# Shaping a minibinder for a PadR-family regulator

The target is a bacterial protein containing the N-terminal domain of a PadR transcription regulator. Its binding site is mostly helical and mixes hydrophobic side chains with charged and polar ones.

Target sequence: MPEARGVDRELKRGTLEMILLQLLSRRPMYGYEIVAELRAHGGELFSLKEGTLYPVLYRLEDAGWIEPRWETLERGVPRKYYRLTPSGAEKLKVLIRDWRSFVAAVDRLLGREKKR

Starting binder, 64 residues in three helices: SDEDAIIEIVANAKSFPHLAEVIIRMLREGGSSREEIRRFLSILRRLARYLLRGSDELLRRRAQ

Backbone model:
């Protein structure tokens, strides 16, 4: 019987795109920085492994919502980082709006069920 | 009613069809209703708080 173990996975699956776009709206980041930010600010829920992160980043890149950039570090080694595109910024606005509407609807559900 | 709640969740799913499906599934499984949905909402609000840390708009700005 599925208790709550599948809920965390479904929650991350359903919201990770929004979270990544939001992070990149703050500043460009390398993949390892994204992992660190999620760990630092998202706790256990958002402690993602690289194997979970990269497929999502690829999908966002393929959609044109983020783009890779290359920068040469102090030792001349190129490193790939990501930044939000204008299309990604527009997508993020829609996601935030829809998120607020969805959460409000869930709140109304909880108040309604109190009356049964 | 649960039927009314499901209709509202579907109407507000938009960009979050997977989350809506999870909540509808929880409602239909029964017995697990309020406590599991509250836990789920707590998780959703944790996401919202994380999202809002990066936002520079006024979160309470529905009057704009």
């Amino acid at each position: 019987m599925p208790e709550a173990r599948g809920v965390d996975r479904e929650l991350k699956r359903g919201t990770l795109e929004m979270i990544l776009l939001q992070l990149l709206s703050r500043r460009p980041m390398y993949g390892y920085e994204i992992v660190a930010e999620l760990r630092a600010h998202g706790g256990e829920l958002f402690s993602l492994k690289e194997g979970t992160l990269y497929p999502v980043l690829y999908r966002l890149e393929d959609a044109g919502w983020i783009e890779p950039r290359w920068e040469t570090l102090e030792r001349g080694v190129p490193r790939k980082y990501y930044r939000l595109t204008p299309s990604g910024a527009e997508k993020l606005k829609v996601l935030i709006r829809d998120w607020r509407s969805f959460v409000a609807a869930v709140d109304r559900l909880l108040g309604r069920e109190k009356k049964r | 009613s649960d039927e009314d709640a499901i209709i509202e969740i579907v109407a507000n799913a938009k960009s979050f069809p997977h989350l809506a499906e999870v909540i509808i599934r929880m409602l239909r499984e029964g017995g697990s209703s309020r406590e599991e949905i509250r836990r789920f909402l707590s998780i959703l609000r944790r996401l919202a708080r994380y999202l809002l840390r990066g936002s520079d708009e006024l979160l309470r700005r529905r009057a704009q």

Every structure and every effect on binding described here comes from computation, and none has been measured. Each round applies one or more swaps to the running best and is compared with it. Swaps always refer to the binder and carry forward only when predicted affinity rises.

## The rim of the site

Round 1. What happens with R53Y, late in the binder's helix 3?

Result: Predicted affinity is about the same, so the starting design stays. Neither arginine nor tyrosine keeps a lasting contact with the target here, which probably explains the indifference.

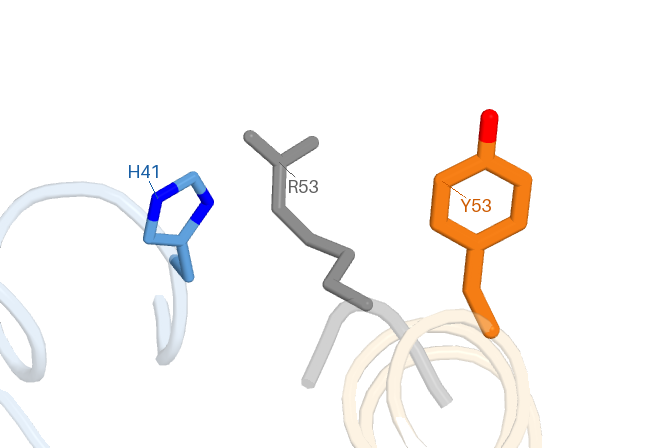
R53Y near target His41, with the old side chain in gray, the new one in orange and the target in blue. Throughout, dashed lines are the polar contacts of just the one model drawn; some don't hold up in repeat predictions, and the text doesn't count them.

Round 2. What does E8D, which shortens an acidic side chain on helix 1, do?

Result: Predicted affinity is higher, and E8D joins the running best. Glu8 rests against target Arg108 and forms salt bridges with it and Arg112, while Asp8 keeps only the Arg108 bridge in this model. Elsewhere, binder Leu51 gains a backbone hydrogen bond with target Gln22. The local contacts do not explain the improvement.

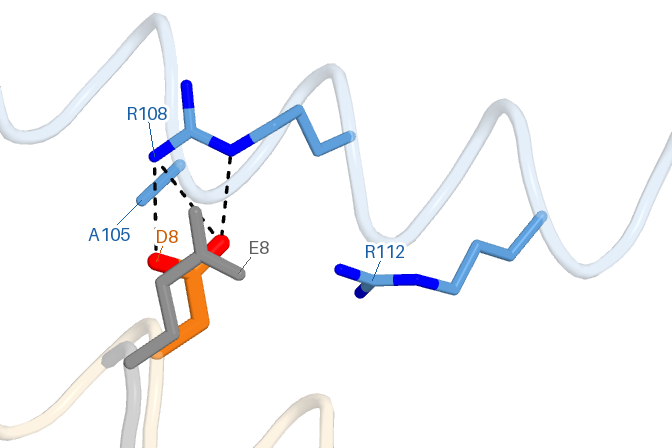
E8D beside target Ala105, Arg108 and Arg112.

Round 3. How does the binder respond to S15K+R34Y, in the loop after helix 1 and in helix 3?

Result: Predicted affinity is far lower, and the binder can no longer be placed reliably on the target. Before the swaps, Ser15 hydrogen-bonds to target Asp98, and Arg34 forms a salt bridge with target Glu113. These polar links may help position the binder, but neither swap can be blamed alone.

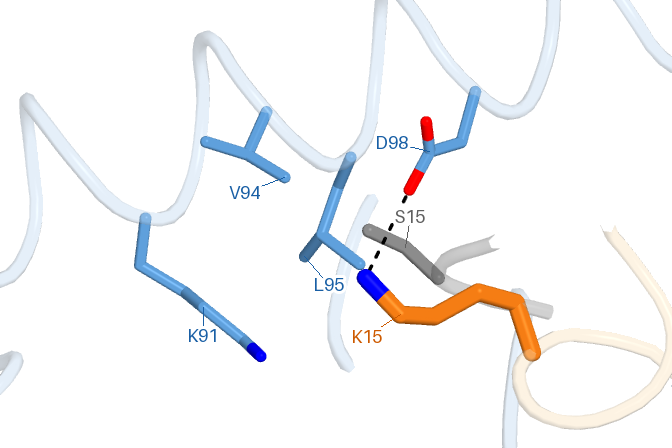
S15K with target Lys91, Val94, Leu95 and Asp98.

Round 4. What about K14I, in the same loop?

Result: The swap lowers predicted affinity. Lys14 lies against target Asp98, whereas isoleucine hardly reaches it, and binder Ser15 loses its backbone hydrogen bond to that aspartate. Although binder Ala13 gains contact with target Phe102, a branched, nonpolar residue seems a poor match for this acidic spot.

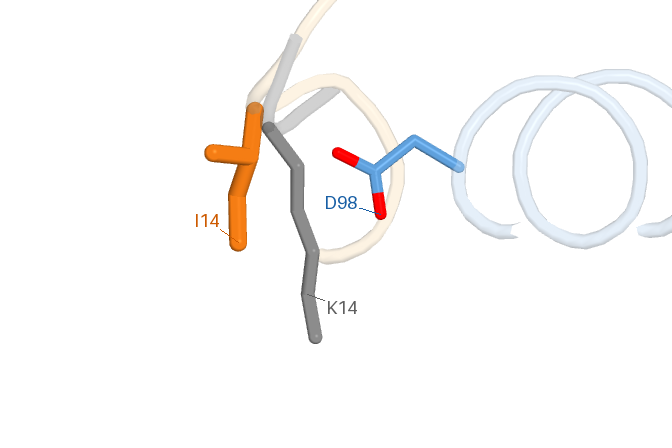
K14I next to target Asp98.

## Along helix 3

Round 5. What follows from I43L+L52T, both on helix 3?

Result: Predicted affinity hardly moves, and neither swap is kept. Ile43 sits against target Leu45, which Leu43 only grazes. Thr52 gives up the contact that Leu52 has with target Ile96, and binder Leu51 loses its backbone hydrogen bond with target Gln22. The contacts do not reveal why these losses cost so little.

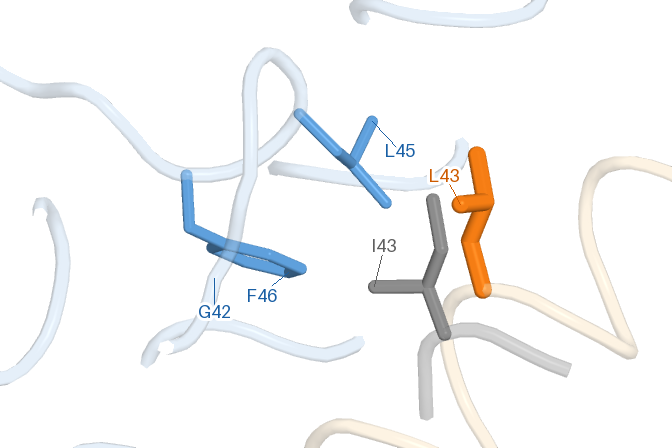
I43L near target Gly42, Leu45 and Phe46.

Round 6. How does L44R+Y50W, adding a charge and a larger ring to helix 3, fare?

Result: Predicted affinity is essentially unchanged, so the running best stands. Leu44 touches target Thr15, Phe46 and Trp99, while arginine retains only Trp99. Trp50 trades the tyrosine's hydrogen bonds to target Arg26 and Glu37 for one to His41, plus nonpolar contact with Ile19 and Leu23. A loss at one position may offset a gain at the other.

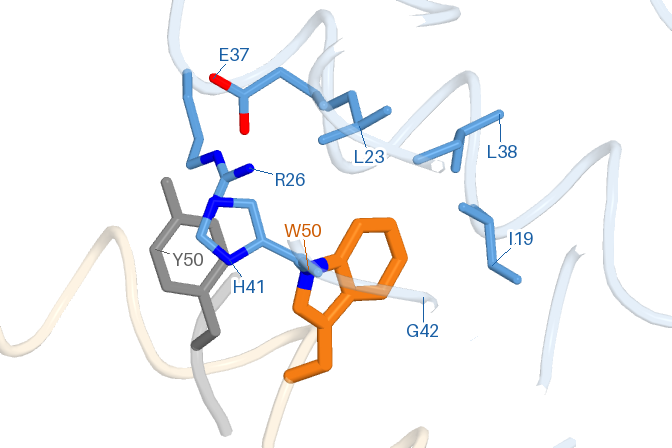
Y50W among target Ile19, Leu23, Arg26, Glu37 and His41.

Round 7. What is the effect of A48S+L52F, a helical turn apart?

Result: The pair gives higher predicted affinity, and both swaps carry forward. Ala48 has no stable partner, but serine hydrogen-bonds to target Trp99. Phe52 keeps the leucine's contact with target Ile96 and extends to Trp99 and Arg100. Binder Leu44 also picks up target Phe102 and Val103. A closer fit around Trp99 is a plausible cause, though this round cannot divide the credit.

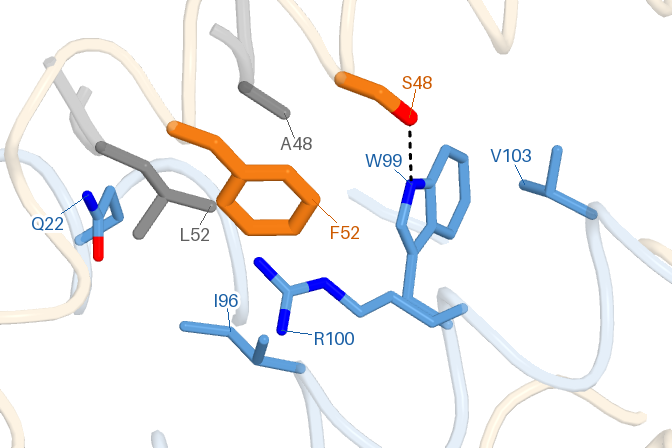
A48S+L52F with target Gln22, Ile96, Trp99, Arg100 and Val103.

Round 8. What happens when S48A+Y50F removes a hydroxyl from each position?

Result: Predicted affinity stays about level, and the running best keeps Ser48 and Tyr50. Ala48 loses the hydrogen bond to target Trp99. Phe50 loses the one to target Glu37 but lies against Glu37 and Leu38, as well as Leu23 and His41. Neither bond appears essential, although the added packing may compensate.

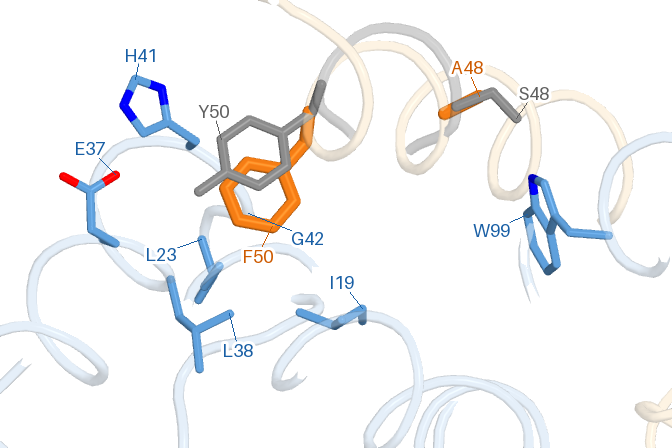
S48A+Y50F with target Leu23, Glu37, Leu38, His41 and Trp99.

## Helix 2 and the middle of the interface

Round 9. Where does L19M+L27Q, on helix 2, take the design?

Result: Predicted affinity is lower. Met19 keeps the leucine's contacts with target Leu11 and Phe102 and exchanges Gly14 for Thr15 and Trp99. Gln27 still meets target Leu109, but now sets a polar amide against a hydrophobic side chain. That mismatch, or methionine's greater flexibility, could account for the drop.

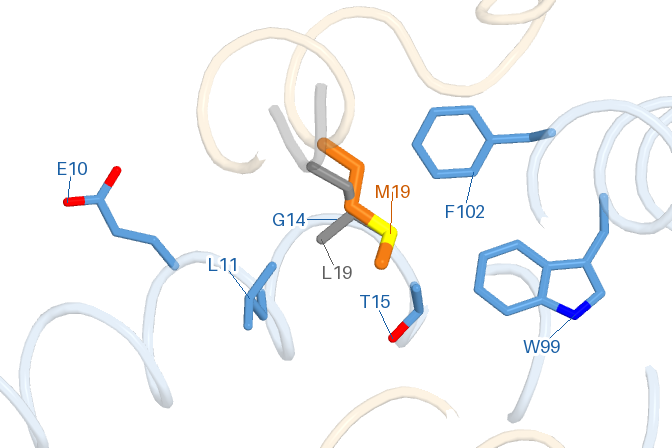
L19M among target Leu11, Gly14, Thr15, Trp99 and Phe102.

Round 10. What comes of I23V+Y50W, which trims a side chain on helix 2 and enlarges one on helix 3?

Result: Predicted affinity comes out higher, and both swaps enter the running best. Val23 only brushes target Val106, which isoleucine contacts fully. Trp50 gives up the tyrosine's contacts with target Leu23 and Glu37, spreads across Ile19, Leu38, His41 and Gly42, and makes a backbone hydrogen bond with Arg26. The broad ring is a tempting explanation, but Y50W is not tested alone, and it brings no net gain alongside L44R.

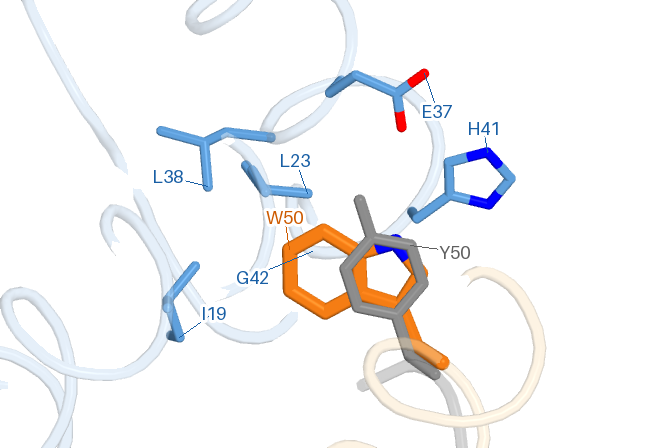
Y50W with target Ile19, Leu23, Leu38, His41 and Gly42.

Round 11. How does F16H+L19F, in the loop and helix 2, turn out?

Result: The pair leaves predicted affinity far lower. His16 keeps the phenylalanine's contacts with target Met18, Leu95, Asp98 and Trp99, and adds hydrogen bonding to the target backbone. Phe19 retains the leucine's partners and adds target Thr15. However, binder Leu47 parts from target Leu45, and binder Trp50 from target Ile19. Burying a polar histidine or crowding in a larger ring may cost more than the new contacts return.

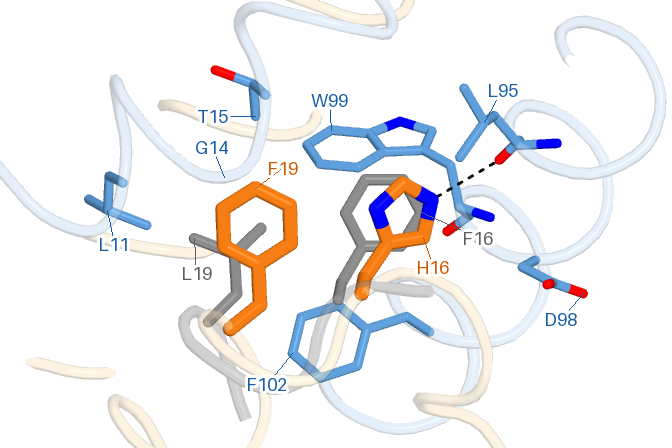
F16H+L19F with target Leu11, Thr15, Leu95, Asp98, Trp99 and Phe102.

Round 12. What does S48V, on helix 3, do by itself?

Result: Predicted affinity is much lower. Valine replaces the hydrogen bond to target Trp99 with nonpolar contact, while binder Leu44 and Leu47 lose target Phe102 and Leu45, respectively. Alanine also lacks the bond yet is tolerated in round 8, so valine's branched bulk is the likelier problem.

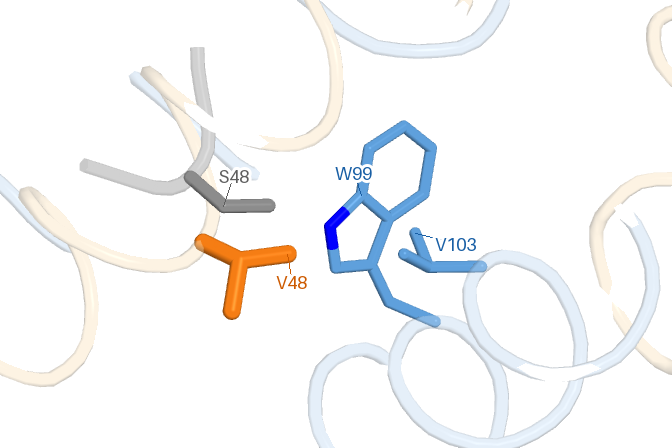
S48V beside target Trp99 and Val103.

## The contact faces of helices 1 and 3

Round 13. What happens with I9N+S55N, which puts asparagine on helices 1 and 3?

Result: Lower predicted affinity follows. Ile9 nestles against target Ala105, Val106 and Leu109, whereas Asn9 merely skims Ser101. Asn55 loses the serine's hydrogen bond to target Gln22. The binder shifts, and its Asp8 loses the salt bridges it makes with target Arg108 and Arg112 in the running best. Removing a hydrophobic anchor may drive this, though the swaps are not separated.

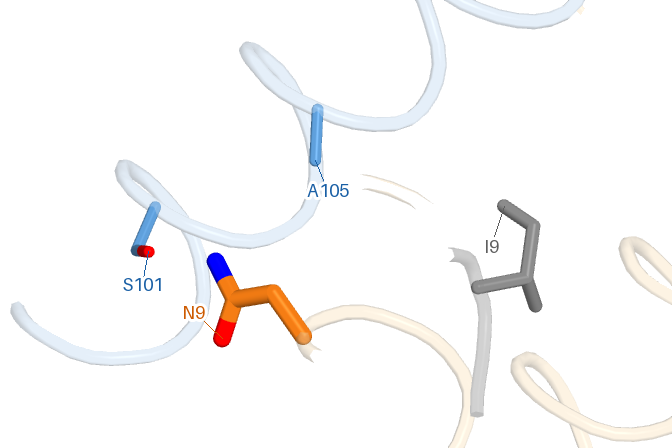
I9N near target Ser101 and Ala105, with the old binder laid onto the new pose.

Round 14. How does F40W, a change of aromatic ring on helix 3, compare?

Result: Predicted affinity is lower with tryptophan. Both rings touch target Val7 and Phe102, but binder Leu44 trades target Phe102 for Leu11, and binder Trp50 loses its backbone hydrogen bond with target Arg26. The larger ring seems to disturb the fit without finding new partners.

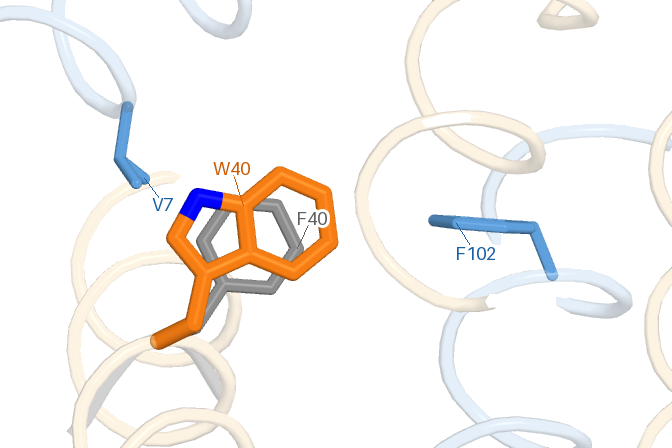
F40W with target Val7 and Phe102.

Round 15. And what of D8I+F40N, on helices 1 and 3?

Result: This variant has far lower predicted affinity. Ile8 cannot form the aspartate's salt bridges with target Arg108 and Arg112. Asn40 keeps target Val7 but loses Phe102, and binder Leu44 comes away from target Phe102 and Val103. Lost charge pairing and lost hydrophobic packing may both contribute.

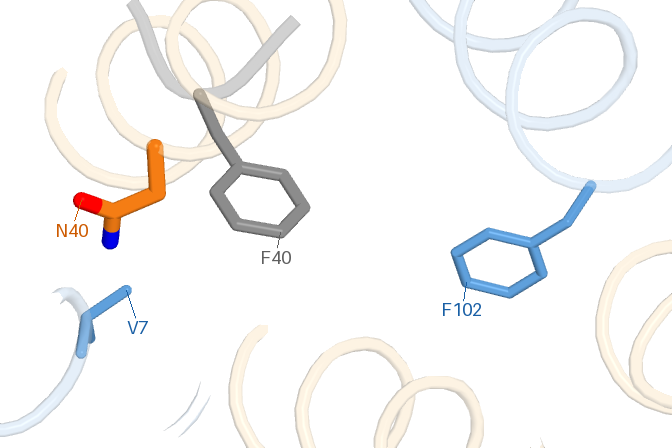
F40N with target Val7 and Phe102.

Round 16. What does R46Y, on the side of helix 3, change?

Result: Predicted affinity is much the same, so Arg46 stays. Arginine scarcely reaches target Leu45, while tyrosine leans on target His41 and hydrogen-bonds to its backbone. Binder Ser55 meanwhile loses its hydrogen bond to target Gln22, which may cancel any benefit.

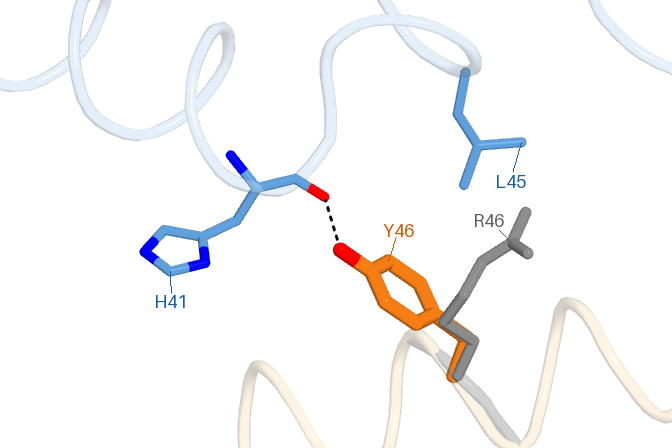
R46Y near target His41 and Leu45.

Round 17. How does the design take A13I+L51F, in the loop and helix 3?

Result: Predicted affinity ends up far lower. Ala13 only grazes target Phe102, while isoleucine presses on Asp98, Ser101 and Phe102. Phe51 reaches target Met18, Leu92 and Ile96, but loses the leucine's Ile19 contact and backbone hydrogen bond with Arg26. The binder moves and its Asp8 salt bridges break, suggesting that the added bulk pushes it out of place.

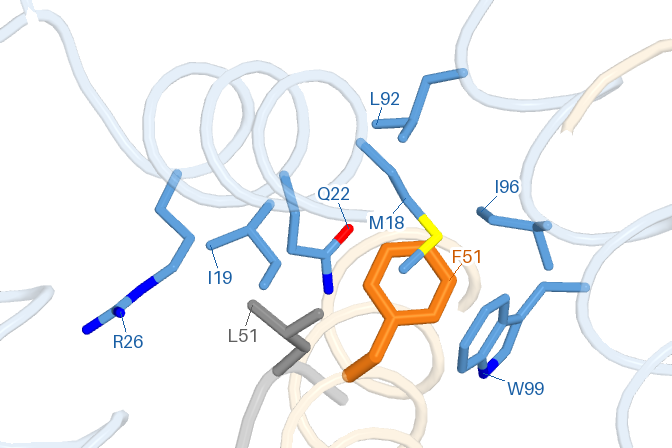
L51F among target Met18, Ile19, Gln22, Arg26, Leu92 and Ile96.

Round 18. What happens with A5K+L51F, which pairs the same helix 3 swap with a lysine on helix 1?

Result: Predicted affinity is lower. Lys5 keeps the alanine's contact with target Leu109 and adds a salt bridge to Glu113. Phe51 meets target Met18, Ile19 and Trp99, but again lacks the backbone hydrogen bond with Arg26. Both variants containing L51F fall behind, which casts suspicion on it without isolating its effect.

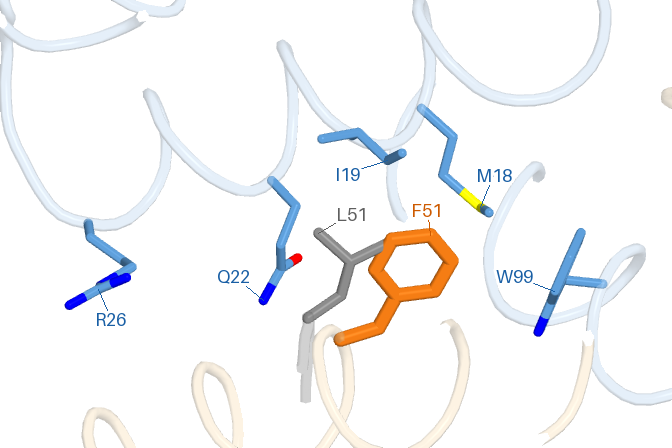
L51F with target Met18, Ile19, Gln22, Arg26 and Trp99.

## The whole interface

The best design overall comes from round 10 and carries E8D+I23V+A48S+Y50W+L52F. Its predicted affinity is far higher than that of the starting binder, and its interface is modelled with confidence.

Final sequence: SDEDAIIDIVANAKSFPHLAEVVIRMLREGGSSREEIRRFLSILRRLSRWLFRGSDELLRRRAQ

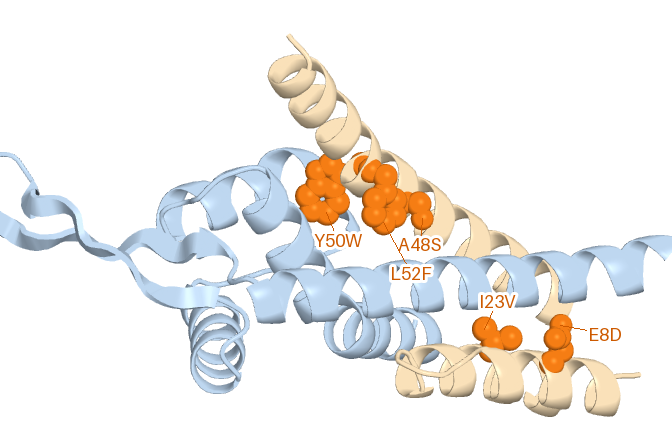
The final complex, with the target in pale blue, the binder in pale orange and the side chains that differ from the start as orange spheres.

The predictions favor a closely fitted hydrophobic center around target Trp99 and Phe102, supplied by binder Phe16, Leu19, Phe40, Leu44, Leu47 and Phe52. On one side, binder Ile9 and Leu27 cover target Leu109. On the other, a broad aromatic ring at binder position 50 and leucine at 51 cover target Ile19 and its surroundings. Binder position 48 appears to need a small residue, such as serine or alanine.

At the rim, the predictions favor complementary polar groups: binder Asp8 facing target Arg108 and Arg112, binder Lys14 and Ser15 at target Asp98, and binder Arg34 at target Glu113. Binder positions 46 and 53 accept tyrosine with little predicted effect.

Single swaps argue against isoleucine at binder position 14, tryptophan at 40 and valine at 48. Paired swaps warn, less directly, against polar residues at 9, 16, 27 and 40, extra bulk at 13, 19 and 51, and breaking the rim's polar links. Against this target, the predictions favor keeping the surrounding fit intact over simply giving a side chain more to touch.